# A nanobody against a bacterial ABM domain, side chain by side chain

An arginine projects from a helix on our target, a bacterial ABM domain-containing protein. Its long side chain offers a partner both a surface to lean on and a polar tip. Around it lies the site we will look at: a helical face of mixed polar and hydrophobic character, with strands alongside.

Here is the target: MAIKVLIKRRIPEGFIDPRFSSLIQKLRLMAAVREGYISGETLKRVDQPREYLVISTWRNADAWNAWRTCPERNEIQDQIDAMLGTQTEYGVYEHP

And here is the starting nanobody: EVQLVESGGGLVQPGRSLTLSCAASGFAVSDYAVGWYRQAPGKQRELVAAIDEDLILYIDSVRGRFTISRDNAKNSIYLQMNSLRPEDTALYYCARLDLVFDQPRFFNYWGQGTQVTVSS

Predicted starting complex, target first:
């Protein structure tokens, strides 16, 4: 049963680091070829424009968990969190 | 002006090989993530293979059969397709994959596509 994973990131005011875009691109490409990946969409919060939400769709929770715990993913994600100075927030949702 | 021109498609029997080529202009292939997508009839376009710096990626259904490469001197991107199967039948597109951080998805530049048909 397909699931939605909501991923929230906040970009600090005045943040400029060209490596950030490169690391995000690598994660998106790596996810796009994972078994069970379906789609992803990035949204910007209207009333807090430095807050971004990614809605990703996966075939099932096992596929997401395999990706979420992948060491190569987490090495990149840890660098992103260090650059932003905050932890990326995750919410895993299924249809009721 | 960014342009991508694919070539090398054709009609082949199952088990055979094809090499797709993509001539890029308006940018250096070494400076961007690049890849190949395919679109089978009635289906959405899907990423097949990509290169971003030293990162090389394939979807599971083509891993071990397809090889993506690039030639920076010729500003070209290639897809070697071996052991072709009928399910590989699709229109194949070369793409430059731009991440614009605040866009909903990759902003892709596309070629016109080259048809690959795998049939007896």
């Amino acid at each position: 049963m397909a699931i939605k994973v909501l991923i929230k990131r906040r970009i600090p005011e005045g943040f400029i680091d060209p490596r950030f875009s490169s690391l995000i691109q690598k994660l998106r490409l790596m996810a796009a070829v994972r078994e069970g990946y379906i789609s992803g969409e990035t949204l910007k919060r209207v009333d807090q424009p430095r807050e971004y939400l990614v809605i990703s769709t996966w075939r099932n929770a096992d596929a997401w968990n395999a990706w979420r715990t992948c060491p190569e993913r987490n090495e990149i994600q840890d660098q992103i969190d260090a650059m932003l100075g905050t932890q990326t927030e995750y919410g895993v949702y299924e249809h009721p | 002006e960014v342009q991508l021109v694919e070539s090398g498609g054709g009609l082949v029997q199952p088990g055979r090989s094809l090499t797709l080529s993509c001539a890029a202009s308006g940018f250096a292939v070494s400076d961007y993530a690049v890849g190949w997508y395919r679109q089978a009839p009635g289906k959405q376009r899907e990423l097949v293979a990509a290169i971003d710096e030293d990162l090389i990626l394939y979807i599971d259904s083509v891993r071990g059969r397809f090889t993506i490469s690039r030639d920076n001197a010729k500003n070209s991107i290639y897809l070697q397709m071996n052991s072709l199967r009928p399910e590989d039948t699709a229109l194949y597109y070369c793409a430059r994959l731009d991440l614009v951080f605040d866009q909903p998805r990759f902003f892709n530049y596309w070629g016109q596509g080259t048809q690959v048909t795998v049939s007896s």

The structures and binding effects that follow may be plausible, but they are all computed, and none is measured. Numbering runs sequentially along each chain, with no antibody scheme. Each candidate is made from the best design so far, which we call the parent, and every mutation is on the nanobody.

## 1. L57V

We begin in CDR2 with L57V, and the candidate is predicted to bind better. Leucine rests against the target's L29, M30 and V33, a hydrophobic patch on the helix. The shorter valine keeps L29 and V33 but lets go of M30, and the binder's D52 loses its hydrogen bond to target Q25. Those losses do not explain the improvement. V57 is carried forward.

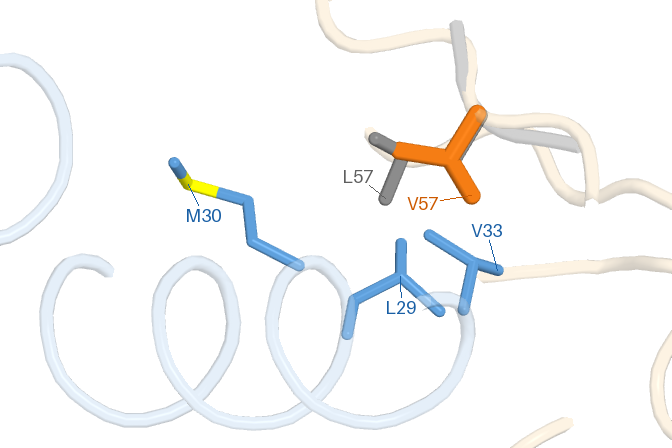
L57V beside target L29, M30 and V33, with the old side chain in gray, the new one in orange and target residues in blue. Each close-up shows one of several predicted models, with close polar atoms joined by dashes; some don't hold up in repeat predictions, and the text doesn't count them.

## 2. V57L and F101I

Pair V57L with F101I in CDR3, and we get a poorer predicted binder. Leucine recovers target M30. Isoleucine keeps phenylalanine's contacts with target F20, I24 and Y52, but gives up I11 and a backbone hydrogen bond to R28, our arginine. Since leucine at 57 has already ranked below valine, we cannot pin the loss on F101I. The parent stays.

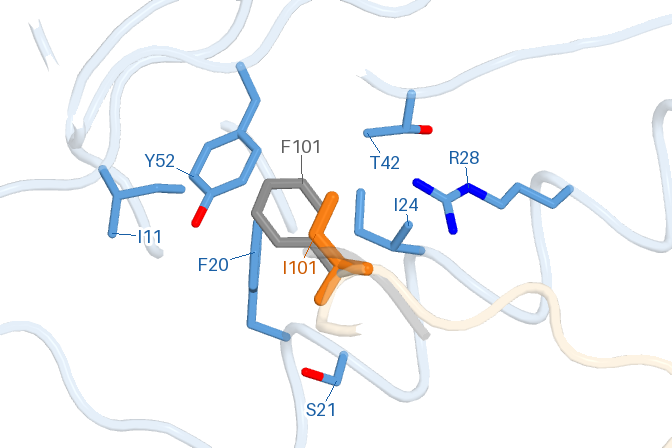
F101I among target residues including I11, F20, I24, R28 and Y52.

## 3. D52L

D52L, in CDR2, is predicted to bind better. The parent's aspartate only grazes target Q25, K26 and L29, whereas leucine settles against Q25 and K26. Next door, the binder's E53 gains a hydrogen bond to target S22 and contact with K26. Glutamine and lysine have hydrocarbon stems beneath their polar ends, and these probably suit leucine better than a carboxylate with no firm partner. This becomes the parent.

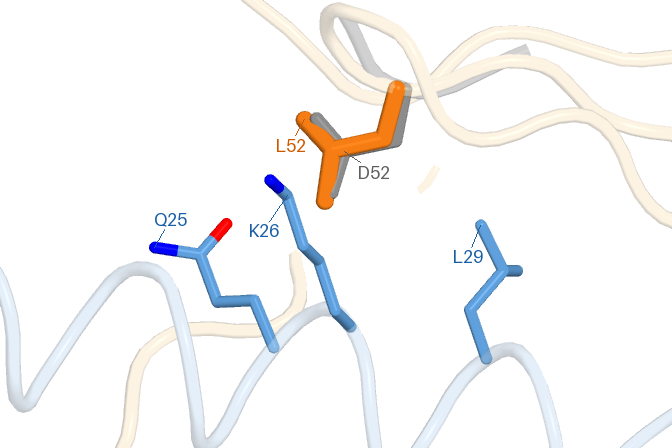
D52L facing target Q25, K26 and L29.

## 4. I59V

With I59V, also in CDR2, predicted binding is about the same. Isoleucine lies against target V33, while valine, one carbon shorter, hardly reaches it. Loosening this contact alone seems to cost little. We keep I59.

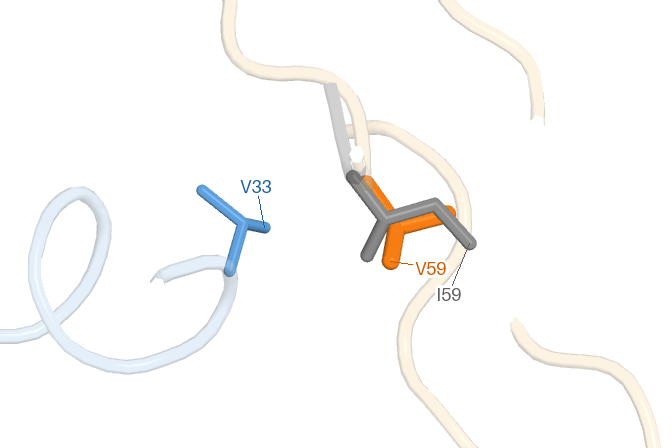
I59V next to target V33.

## 5. L52Y and F101V

Now take L52Y and F101V together: the prediction is essentially unchanged. Tyrosine holds leucine's contacts with target Q25 and K26 and adds S22. Valine retains only F20 from phenylalanine's target partners, losing I11, I24 and Y52. A gain in CDR2 might offset a loss in CDR3, or both changes might matter little. Neither mutation is kept.

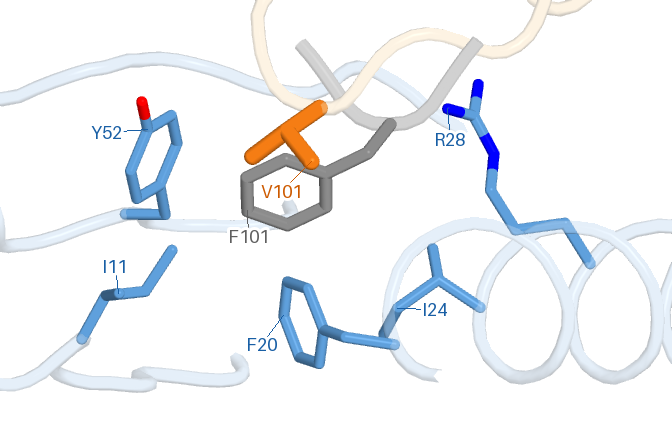
F101V with target I11, F20, I24, R28 and Y52.

## 6. A50I

A50I, in CDR2, gives a poorer predicted binder. Alanine and isoleucine both touch target L29, so the added bulk finds no new partner, and the binder's I59 comes away from target V33. Because I59V loosened that contact without apparent harm, a likelier cause is that the branched side chain crowds the fit against the helix. A50 remains.

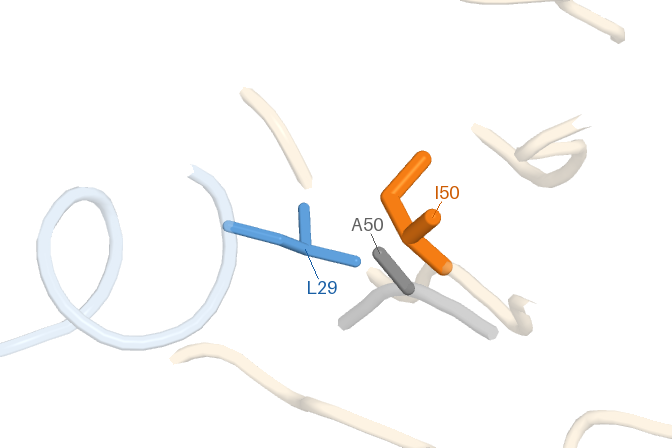
A50I beside target L29.

## 7. L97I and V100D

In CDR3, L97I and V100D together are predicted to bind better. Position 97 only brushes target L29, with either side chain. At 100, aspartate preserves valine's backbone hydrogen bond to target R28 and adds a hydrogen bond to S21. Further along the loop, Q103 gains a backbone hydrogen bond to target R28, and F106 meets target L29.

A carboxylate is a natural partner for a serine hydroxyl, which makes V100D the tempting explanation, though this candidate cannot separate the mutations. Both pass into the new parent.

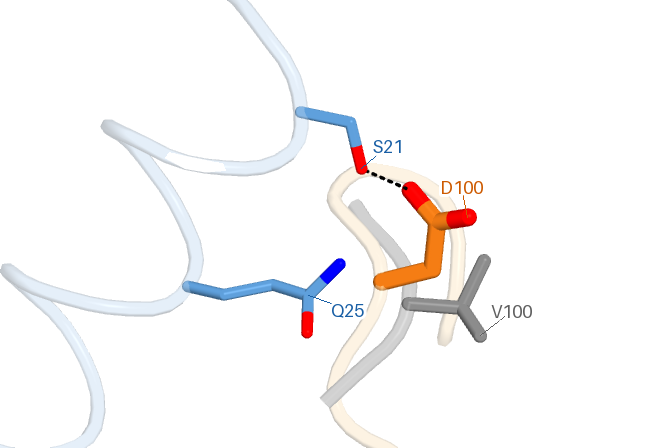
V100D near target S21 and Q25.

## 8. R105K

R105K leaves predicted binding much where it was. The CDR3 arginine forms a salt bridge with E41 on a target strand; lysine still touches E41, but without the bridge. Perhaps a long, positive side chain near the glutamate is enough. The parent keeps R105.

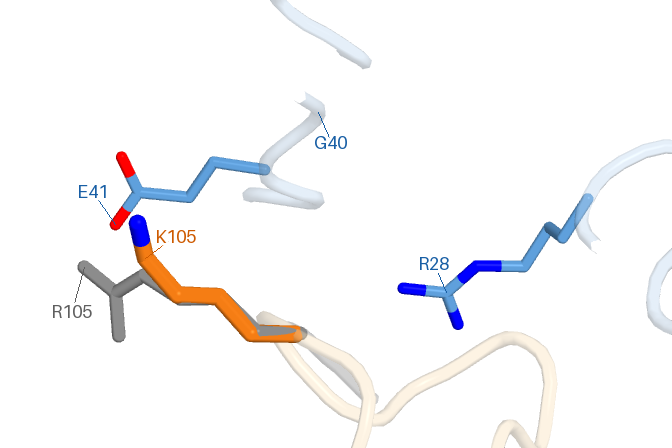
R105K with target R28, G40 and E41.

## 9. D100S

Make D100S on its own, and the candidate is predicted to bind worse. The backbone hydrogen bond to target R28 survives, but the bond to S21 goes, and the binder's F106 loses target L29. Serine is polar, yet it may be too short to reach a partner here. That suggests the aspartate side chain contributes, and it stays.

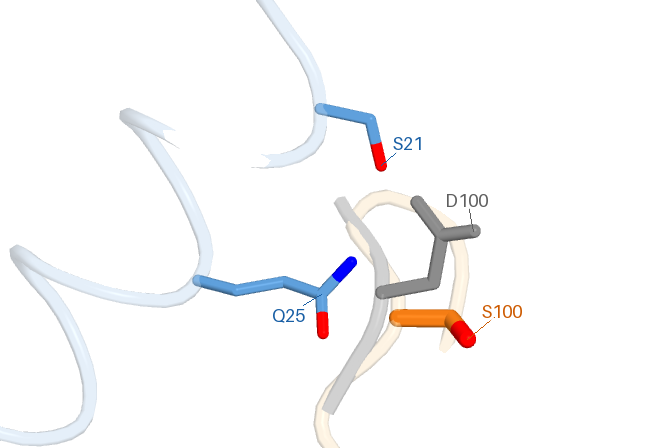
D100S near target S21 and Q25.

## 10. D100N

D100N is about as good a predicted binder as the parent. Asparagine keeps the backbone hydrogen bond to target R28 and bonds to Q25 in place of S21. It has roughly aspartate's size without the charge, so reaching a polar partner on the helix seems to matter more than being negative. We continue with D100.

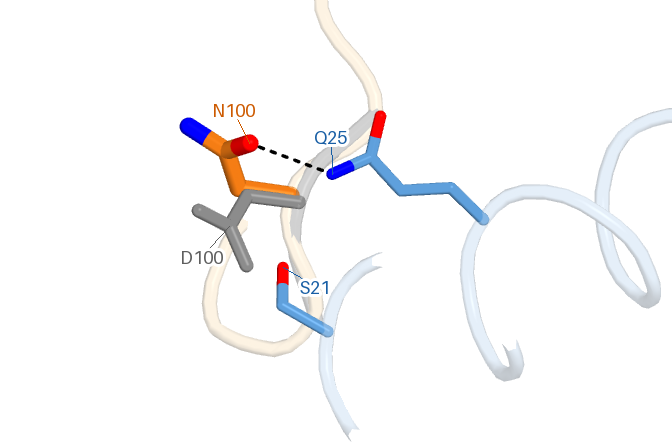
D100N alongside target S21 and Q25.

## 11. F101W

Enlarging the ring with F101W makes little difference to predicted binding. Tryptophan covers target I11, F20, I24 and Y52, as phenylalanine does, and extends to S21. Over in CDR2, L52 picks up target L29 while V57 loses it. This hydrophobic cluster apparently has room for a larger aromatic but offers no clear reward for it. F101 is retained.

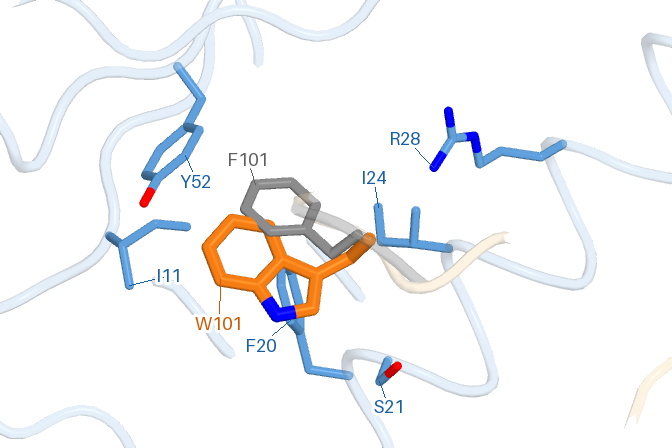
F101W among target I11, F20, S21, I24, R28 and Y52.

## 12. D54F and D100G

The candidate carrying D54F and D100G is predicted to bind worse. In CDR2, aspartate's salt bridge to target K26 disappears, and phenylalanine finds no lasting contact. In CDR3, glycine keeps the backbone bond to target R28 but has no side chain to offer S21. Either loss could be responsible; the second echoes D100S, while the first is not isolated. Both aspartates stay.

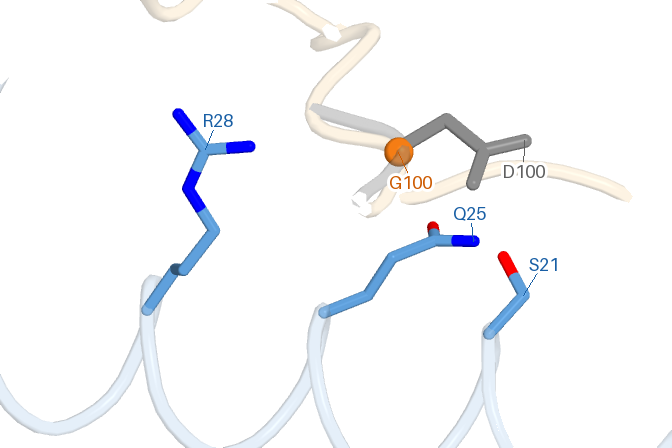
D100G with target S21, Q25 and R28.

## 13. P104Y

P104Y, in CDR3, is predicted to bind far worse. The proline's backbone is hydrogen-bonded directly to the backbone of T42, on a target strand. Tyrosine makes backbone hydrogen bonds to target R28 and T42 and leans on T42 and Y52, but the direct pairing of main chains is gone.

The effects spread. The binder's L52 gains target L29, while L99 trades L29 for I24 and loses its backbone bond to R28. Proline restricts backbone rotation, so it plausibly holds the loop in a shape whose loss the new contacts cannot repay. The parent stands.

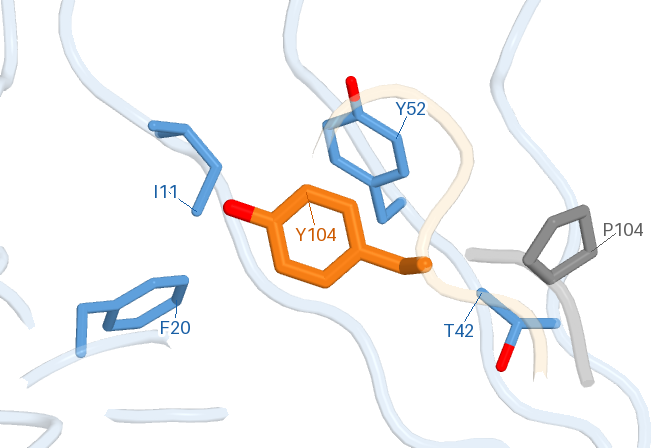
P104Y, with the old binder laid onto the new pose, near target I11, F20, T42 and Y52.

## 14. A50S

Back in CDR2, A50S is level with the parent in predicted binding. Serine touches target L29 just as alanine does. Set beside A50I, this suggests that small size counts for more here than hydrophobicity. We keep alanine.

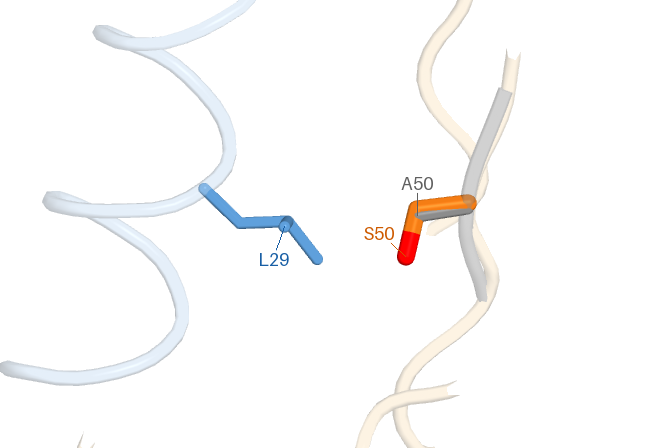
A50S next to target L29.

## 15. P104L

P104L yields a poorer predicted binder. Leucine reaches target I11, F20 and Y52 and has a backbone hydrogen bond to T42, but proline's main-chain pairing is lost and the nanobody shifts on the target. The binder's L52 gains target L29, I97 gains a backbone bond to target Q25, and L99 meets target S21.

Meanwhile, L99 leaves target L29, and both L99 and D100 lose their backbone bonds to target R28. As with tyrosine, extra packing seems to come at the expense of the loop's fit around the arginine. P104 stays.

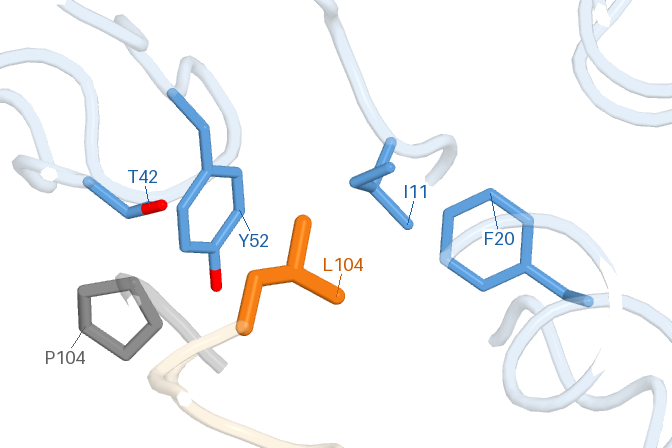
P104L, with the old binder overlaid on the new pose, beside target I11, F20, T42 and Y52.

## 16. Y58F

Y58F has no appreciable effect on predicted binding. With or without its hydroxyl, this CDR2 ring only skims target V33, so the hydroxyl appears to add little to the interface. The parent is unchanged.

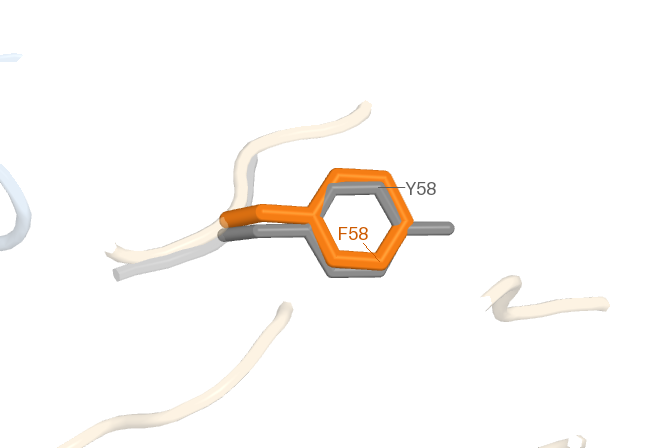
Y58F, with no target residue close enough to be drawn.

## 17. Y58W

With Y58W, the candidate is predicted to bind about as well as the parent. Tryptophan, like tyrosine, makes only glancing contact with target V33. The position seems too peripheral for the choice of aromatic ring to matter, and Y58 remains.

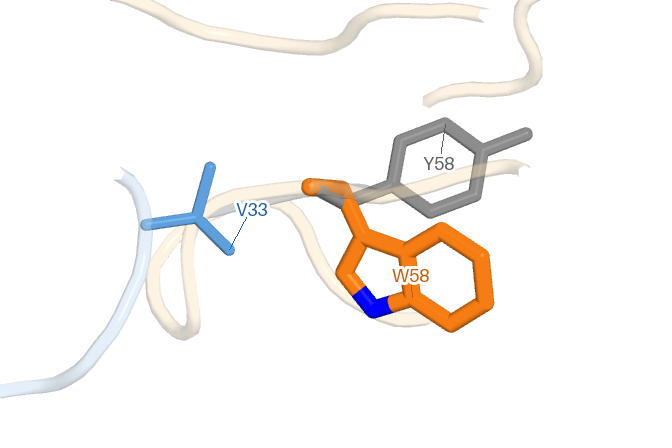
Y58W near target V33.

## The design and its target

The best design is candidate 7, which carries D52L, L57V, L97I and V100D. It is predicted to bind far better than the start, and its interface is modelled with confidence.

Here is its sequence: EVQLVESGGGLVQPGRSLTLSCAASGFAVSDYAVGWYRQAPGKQRELVAAILEDLIVYIDSVRGRFTISRDNAKNSIYLQMNSLRPEDTALYYCARIDLDFDQPRFFNYWGQGTQVTVSS

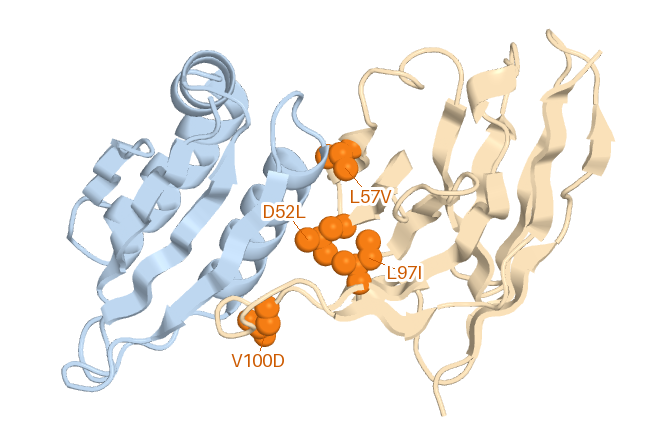
The whole final complex, with the target in pale blue, the binder in pale orange and the side chains that differ from the start as orange spheres.

So what does this target want? Along its helix, the predictions favor modest hydrophobic side chains: leucine at binder position 52 against the stems of target Q25 and K26, valine at 57 on the patch around target L29 and V33, and something small at 50. The binder's L47, L55 and I59 extend that surface, while E53 and D54 form salt bridges with target K26.

In CDR3, they favor a loop that makes backbone hydrogen bonds to target R28 through L99, D100 and Q103, with F106 resting alongside and proline at 104 pairing with target T42. Position 100 does best with aspartate or asparagine, long enough to hydrogen-bond to the helix. Phenylalanine or tryptophan at 101 covers the cluster around target F20, although the need for a ring is unproven. Positions 58, 59 and 105 tolerate conservative changes.

The predictions argue against bulk at 50, against shortening the side chain at 100 and, above all, against exchanging P104 for a large side chain. On this target, extra contact is a poor bargain when it comes with a looser hold on the arginine.